A nanobody against a Corynebacterium helix-turn-helix transcriptional regulator

The target was a helix-turn-helix transcriptional regulator from Corynebacterium, or possibly one domain of it: MHPIIIDEDTGRRLFNTQECAAHIGVSPRTWANYHANNRTPTPVATWGKSAPLWDAEEVKHWHNNRPGSPIKK

The starting binder was a nanobody (VHH) of 114 residues: QVQLVESGGGLVQAEGSLRLSCLVSGDIFSRAILGWYRQAPGKQREFVARILSYGITHYADSVRGRFTISKDNSKKTLYLQMGSLQPEDTAVYYCRLLYNRYYWGQGTQVTVSS

Predicted structure:
């Protein structure tokens, strides 16, 4: 079983930091650095006190369209 | 200081159209997640549409194909083009901005007569 996060308002799949990092092939620390430097999409929600959540579709589109980002096959 | 001002509401006959606007003060507009919510009398506020910071849009099923959300970063304005309006669309429509926290407008009334 792999629990997933869904935005109740929209029914959209959300990614946490680990899921974002795994999807684009970087470490969670690298993803966190991207976020701290405003180089990710804006998070759509927060889990608990301070854990950001991203719209999964937006992360995928952002990754495929960002300049200089390696594309892994 | 972030402020949101909705406009464009009013009375329209069924099958008519309206365009709502939300003017946003502040420098966070282009990075923000922007959306429209609505509340009919006696009902909970419900999601209508939103546009994410990189432009992906989402719609509630009840408005998909009839409403279009868009924004103009240079004018710091969020829009909702509402077409094929029905009496069930009658509500107060609220602009919402998300950047670190939520900001809400005061709402604009849309009334659709049969």
């Amino acid at each position: 079983m792999h629990p997933i996060i869904i935005d109740e308002d929209t029914g959209r799949r959300l990614f946490n930091t680990q899921e974002c990092a795994a999807h684009i092939g970087v470490s969670p620390r690298t993803w966190a650095n991207y976020h701290a430097n405003n180089r990710t999409p804006t998070p759509v929600a927060t889990w608990g006190k301070s854990a950001p959540l991203w719209d999964a579709e937006e992360v995928k589109h952002w990754h495929n369209n960002r300049p200089g980002s390696p594309i892994k096959k | 200081q972030v402020q949101l001002v909705e406009s464009g509401g009013g009375l329209v006959q069924a099958e008519g159209s309206l365009r709502l606007s939300c003017l946003v003060s502040g420098d966070i507009f282009s990075r923000a997640i922007l959306g429209w919510y609505r509340q009919a009398p006696g009902k909970q506020r419900e999601f209508v549409a939103r546009i994410l910071s990189y432009g992906i849009t989402h719609y509630a099923d009840s408005v998909r194909g009839r409403f279009t959300i868009s924004k103009d970063n240079s004018k710091k304005t969020l829009y909702l083009q509402m077409g094929s309006l029905q009496p069930e669309d009658t509500a107060v429509y609220y602009c919402r901005l998300l950047y670190n926290r939520y900001y809400w407008g005061q709402g604009t009334q849309v009334t659709v007569s049969s």

The site on the target combined a polar loop carrying Asp7, Asp9, Thr10 and Arg12, a stretch running from Thr40 through Thr42 into a strand at Val44, and a patch formed by Asp55 and the helical residues Glu58 and Trp62. The binder met it with all three complementarity-determining regions (CDRs) and with framework residues Tyr37 and Phe47. Numbering is sequential along each chain and follows no antibody scheme. All structures and mutational effects were inferred by computation, not measured.

The first mutant combined p.Arg31Asn in CDR1 with p.Ile56Ser in CDR2. The arginine had rested against target Asn38 and hydrogen-bonded to the Thr40 backbone, while its own backbone bonded to Thr42. The isoleucine had lain against target Glu58 and His61. With both mutations introduced, the prediction was looser binding than for the parent sequence, meaning the best design so far. No reliable pose emerged, so neither mutation could be singled out, and both were dropped.

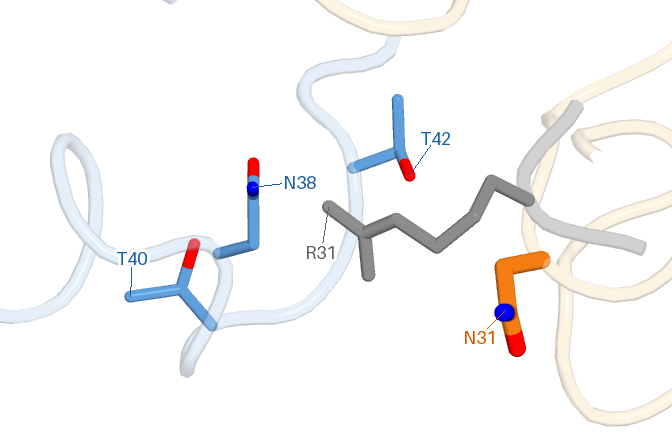
The p.Arg31Asn mutation beside target Asn38, Thr40 and Thr42, with the old side chain gray, the new one orange and the target residues blue. The close-ups each come from a single predicted structure, whose polar contacts are dashed; some don't hold up in repeat predictions, and the text doesn't count them.

Next, p.Arg31Gln replaced the same arginine while p.Leu98Pro replaced a CDR3 leucine that touched target Val44. The binder with this pair was a weaker predicted hit than the parent sequence and could not be placed with confidence. Lost arginine contacts or a proline constraint on CDR3 might have been responsible.

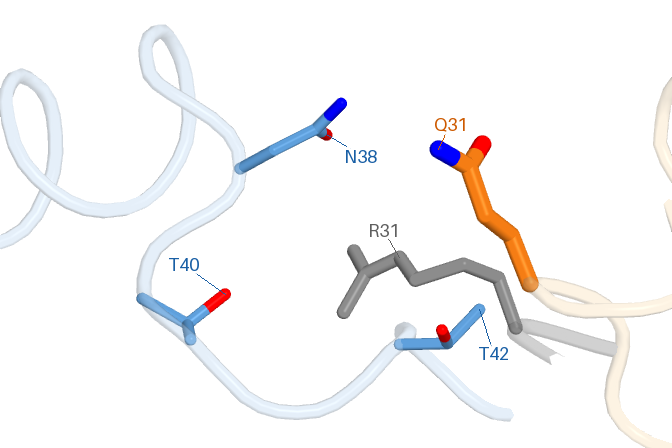
The p.Arg31Gln mutation beside target Asn38, Thr40 and Thr42.

In CDR1, p.Ile33Arg replaced a side chain seated against target Thr42 and Val44. This mutant showed poorer predicted binding. Its pose was uncertain, although a long, charged side chain plausibly fitted this small, partly nonpolar surface less well.

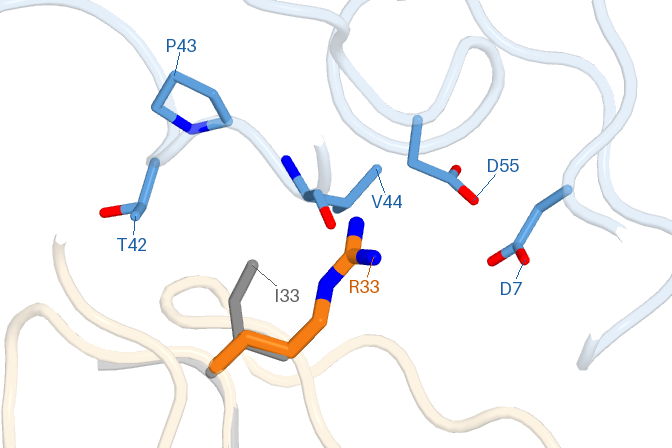
The p.Ile33Arg mutant laid onto the parent pose, with target Asp7, Thr42, Pro43, Val44 and Asp55.

The p.Tyr54Gly mutation removed a CDR2 ring that lay against target Pro41, Glu58 and Trp62, at a position whose backbone also bonded to that glutamate. In the prediction, it seemed to hurt binding. No dependable pose resulted, but glycine would be expected both to give up the ring's packing and to loosen the loop.

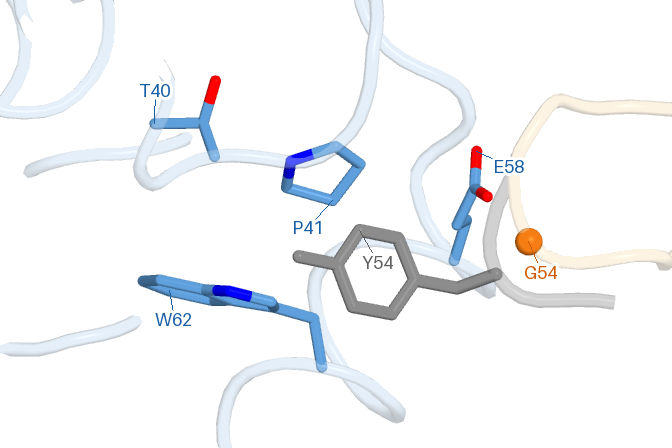
The p.Tyr54Gly mutation beside target Thr40, Pro41, Glu58 and Trp62.

Still on the starting sequence, p.Leu98Tyr replaced the CDR3 leucine that touched target Val44. This change increased the binder's predicted affinity and was carried forward. The tyrosine lay along target Pro43, Val44 and Ala45, forming hydrogen bonds to the backbones of Ala45 and Thr46 and to the Thr46 side chain. A broad ring tipped with a hydroxyl probably suited a strand offering both nonpolar surface and polar groups, enough to outweigh a lost bond from the backbone of binder Ser53 to target Glu58.

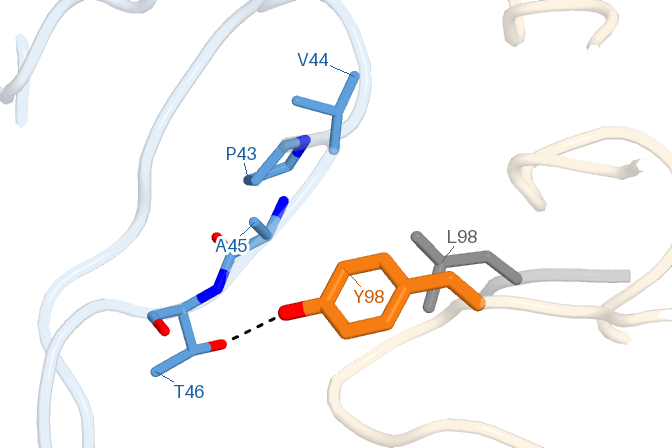
The p.Leu98Tyr mutation beside target Pro43, Val44, Ala45 and Thr46.

The next mutant paired p.Arg31Asn with p.His58Ile in CDR2. In the new parent sequence, binder Arg31 made only its backbone bond to target Thr42, while binder His58 touched and hydrogen-bonded to target Arg12. Introducing the pair gave far tighter predicted binding, and both mutations were kept. The asparagine preserved the backbone bond, and the isoleucine settled against target Thr10 and Arg12. Binder Arg50 exchanged a salt bridge with target Asp55 for one with Asp9 and no longer sat close to the positive charge of Arg12. Binder Ser53 also gained packing against target Thr42. The improved charge arrangement was a likely contributor, though this mutant alone could not separate the two mutations.

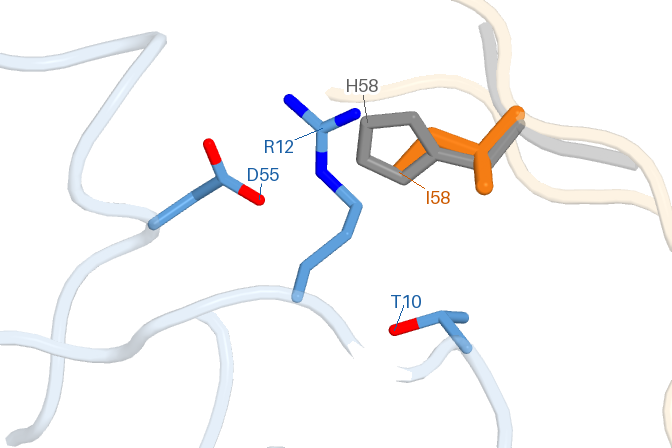
The p.His58Ile mutation beside target Thr10, Arg12 and Asp55.

On this background, p.Ile33Arg again replaced the isoleucine lying on target Thr42 and Val44. The resulting binder was a weaker predicted hit than the parent sequence. The arginine kept both contacts and added a hydrogen bond to the target's Thr42 backbone and a salt bridge to its Glu58. Despite further gains in CDR2, binder Ser53 lost its packing on target Thr42 and its bond to that residue's backbone, and binder Arg50 lost target Asp9. The new interactions apparently did not repay the disturbance.

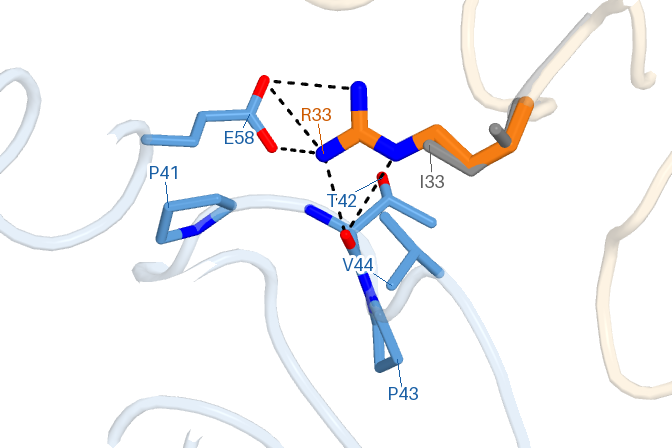
The p.Ile33Arg mutation beside target Pro41, Thr42, Pro43, Val44 and Glu58.

In CDR2, p.Gly55Asn added a side chain where glycine had only grazed target Glu58. The mutant showed essentially unchanged predicted binding and was not retained. Asparagine made equally marginal contact, suggesting a position at the fringe of the interface.

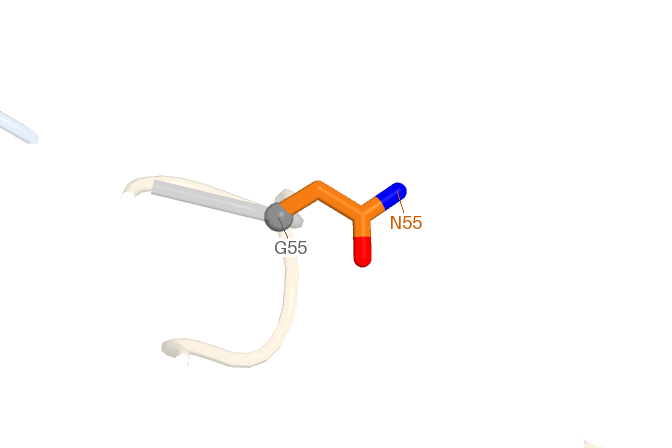
The p.Gly55Asn mutation, with no target residue close enough to be drawn.

The p.Ser53Glu mutation altered a CDR2 serine that nestled against target Thr42 and bonded to both its backbone and side chain. In this parent sequence, the serine's own backbone bonded to target Glu58. The substitution seemed to hurt predicted binding severely. Glutamate kept the hydrogen bonds but lost the packing and brought a negative charge close to target Glu58, making repulsion a likely cause.

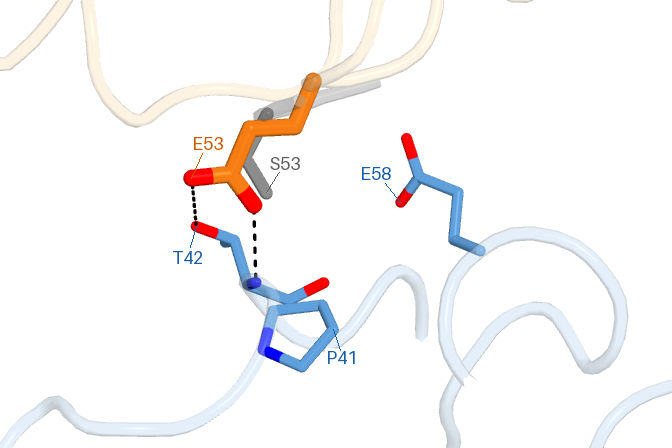
The p.Ser53Glu mutation beside target Pro41, Thr42 and Glu58.

Next door, p.Tyr54Pro replaced the ring that met target Pro41, Glu58 and Trp62. The change greatly decreased the binder's predicted affinity. Proline touched only Glu58 of the three and, lacking an amide hydrogen, could not donate the backbone bond to it. Binder Asn31 and Ser53 also lost contacts with target Thr42. Together with the glycine result, this suggested that the ring mattered, with proline disturbing its neighbours as well.

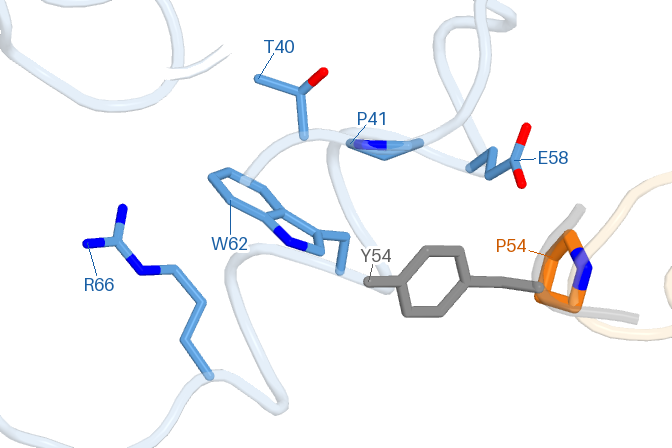
The p.Tyr54Pro mutation beside target Thr40, Pro41, Glu58, Trp62 and Arg66.

The p.Ile33Val mutation trimmed one carbon from the side chain facing target Thr42 and Val44. When it was introduced, predicted binding held about steady, and the parent sequence stayed as it was. Valine reached both residues, so a compact, branched hydrophobic group appeared sufficient.

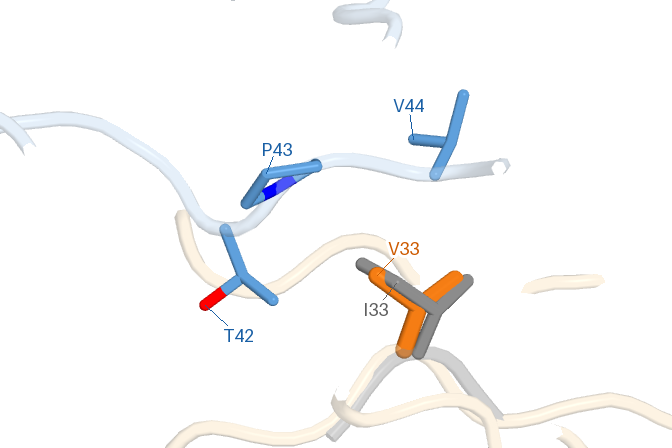
The p.Ile33Val mutation beside target Thr42, Pro43 and Val44.

Another mutant joined p.Ser53Tyr, at the serine bonded to target Thr42, with p.Ile56Lys, at the isoleucine resting on target Glu58. This binder was a far weaker predicted hit than the parent sequence and had no trustworthy pose. Tyrosine may have been too bulky for the serine's niche, but its effect could not be separated from that of lysine.

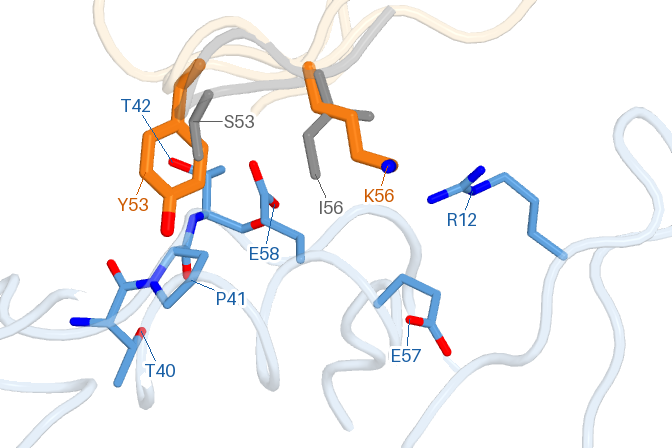
The p.Ser53Tyr and p.Ile56Lys mutant laid onto the parent pose, with target Arg12, Thr40, Pro41, Thr42, Glu57 and Glu58.

In CDR2, p.Arg50Tyr replaced the arginine that formed salt bridges with target Asp7 and Asp9. The mutant showed far poorer predicted binding. Tyrosine merely leaned on target Thr10, and a neutral ring presumably could not stand in for a positive charge beside the aspartates.

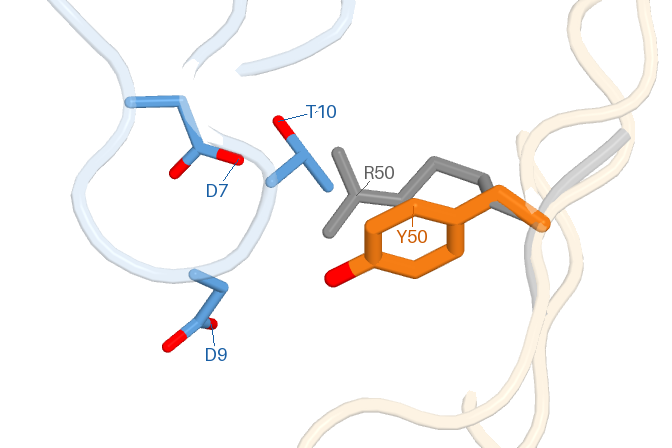
The p.Arg50Tyr mutation beside target Asp7, Asp9 and Thr10.

The p.Ile58Gln mutation put an amide where the binder's isoleucine had covered target Thr10 and Arg12. As modelled, it seemed to hurt binding greatly. Glutamine still touched target Arg12 and gained a hydrogen bond to Asp55, but left Thr10. Binder Arg50 lost its bridge to target Asp9, binder Ser53 its packing on target Thr42, and binder Tyr98 its bond to target Ala45. Nonpolar packing here appeared to support the wider interface better than an added hydrogen bond did.

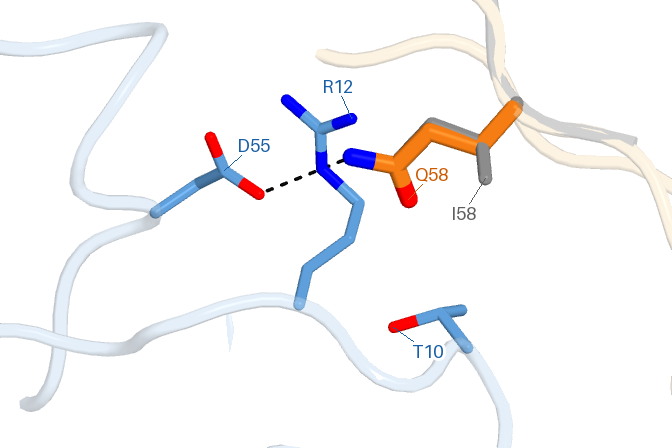
The p.Ile58Gln mutation beside target Thr10, Arg12 and Asp55.

At the same contact with target Thr10 and Arg12, p.Ile58His restored the original residue while leaving binder Asn31 in place. The change sharply decreased predicted affinity. Histidine again touched and bonded to target Arg12. Binder Arg50 switched from target Asp9 back to Asp55, close to the like charge of Arg12, and binder Ser53 lost its packing on target Thr42. This reversal isolated binder position 58 and implied that isoleucine had supplied much of the earlier double mutant's gain.

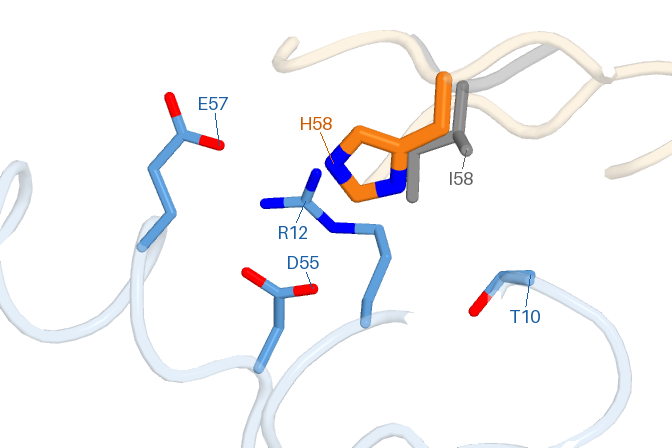
The p.Ile58His mutation beside target Thr10, Arg12, Asp55 and Glu57.

In CDR1, p.Asn31Thr changed a residue that held target Thr42 through its backbone alone. With threonine introduced, computed binding stayed about the same, and asparagine was retained. The bond persisted, which probably explained why either side chain served.

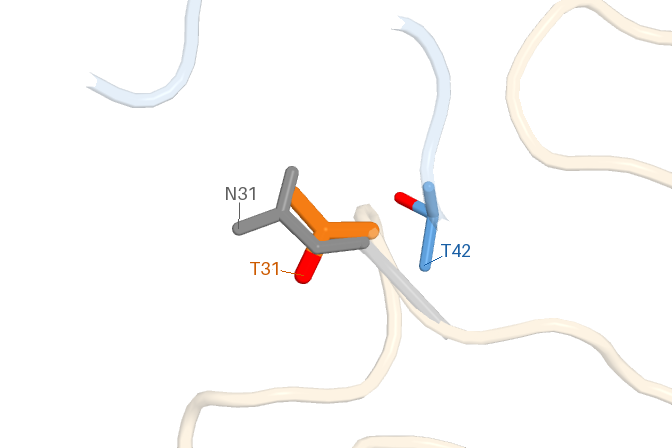
The p.Asn31Thr mutation beside target Thr42.

In CDR3, p.Tyr102Glu replaced a ring that only brushed target Val44 and Ala45. The binder with this mutation was a stronger predicted hit than the parent sequence and replaced it. Glutamate made no persistent target contact, and binder Tyr98 lost its bond to the backbone of target Ala45, so the contacts did not explain the gain.

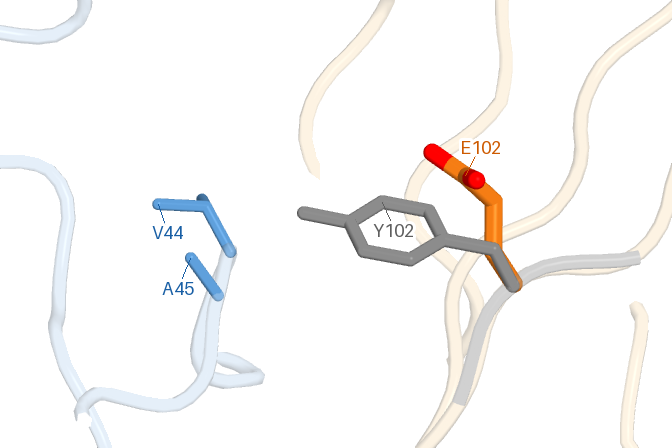
The p.Tyr102Glu mutation beside target Val44 and Ala45.

The best design overall carried p.Arg31Asn, p.His58Ile, p.Leu98Tyr and p.Tyr102Glu. Its interface was modelled with confidence, and it was predicted to bind far better than the starting nanobody.

Its sequence was: QVQLVESGGGLVQAEGSLRLSCLVSGDIFSNAILGWYRQAPGKQREFVARILSYGITIYADSVRGRFTISKDNSKKTLYLQMGSLQPEDTAVYYCRLYYNREYWGQGTQVTVSS

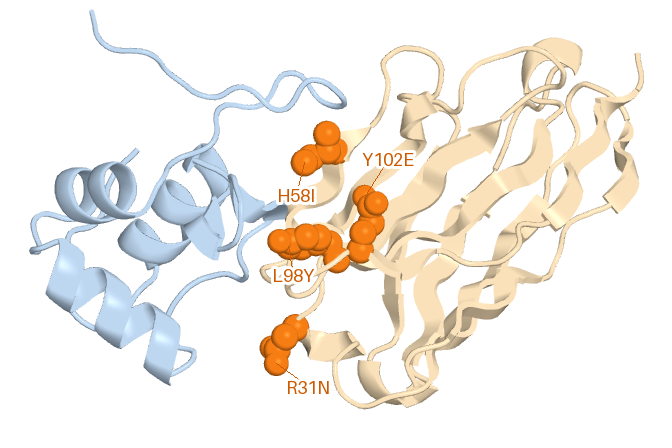
The whole final complex, with the target pale blue, the binder pale orange and the side chains that differ from the start as orange spheres.

For this target, the predictions favored an interface carried largely by the binder's CDR2: positive Arg50 facing target Asp7 and Asp9, small polar Ser53 at target Thr42, aromatic Tyr54 against target Pro41, Glu58 and Trp62, and nonpolar Ile58 over target Thr10 and Arg12. Elsewhere in the binder, they favored tyrosine at 98 to cover and hydrogen-bond the target strand, isoleucine or valine at 33, and, for unclear reasons, glutamate over tyrosine at 102. Threonine at 31 and asparagine at 55 were tolerated. They disfavored arginine at 33, tyrosine in place of the charge at 50, an acidic side chain at 53, glycine or proline at 54, and histidine or glutamine at 58, even where the replacement made a new hydrogen bond or salt bridge of its own.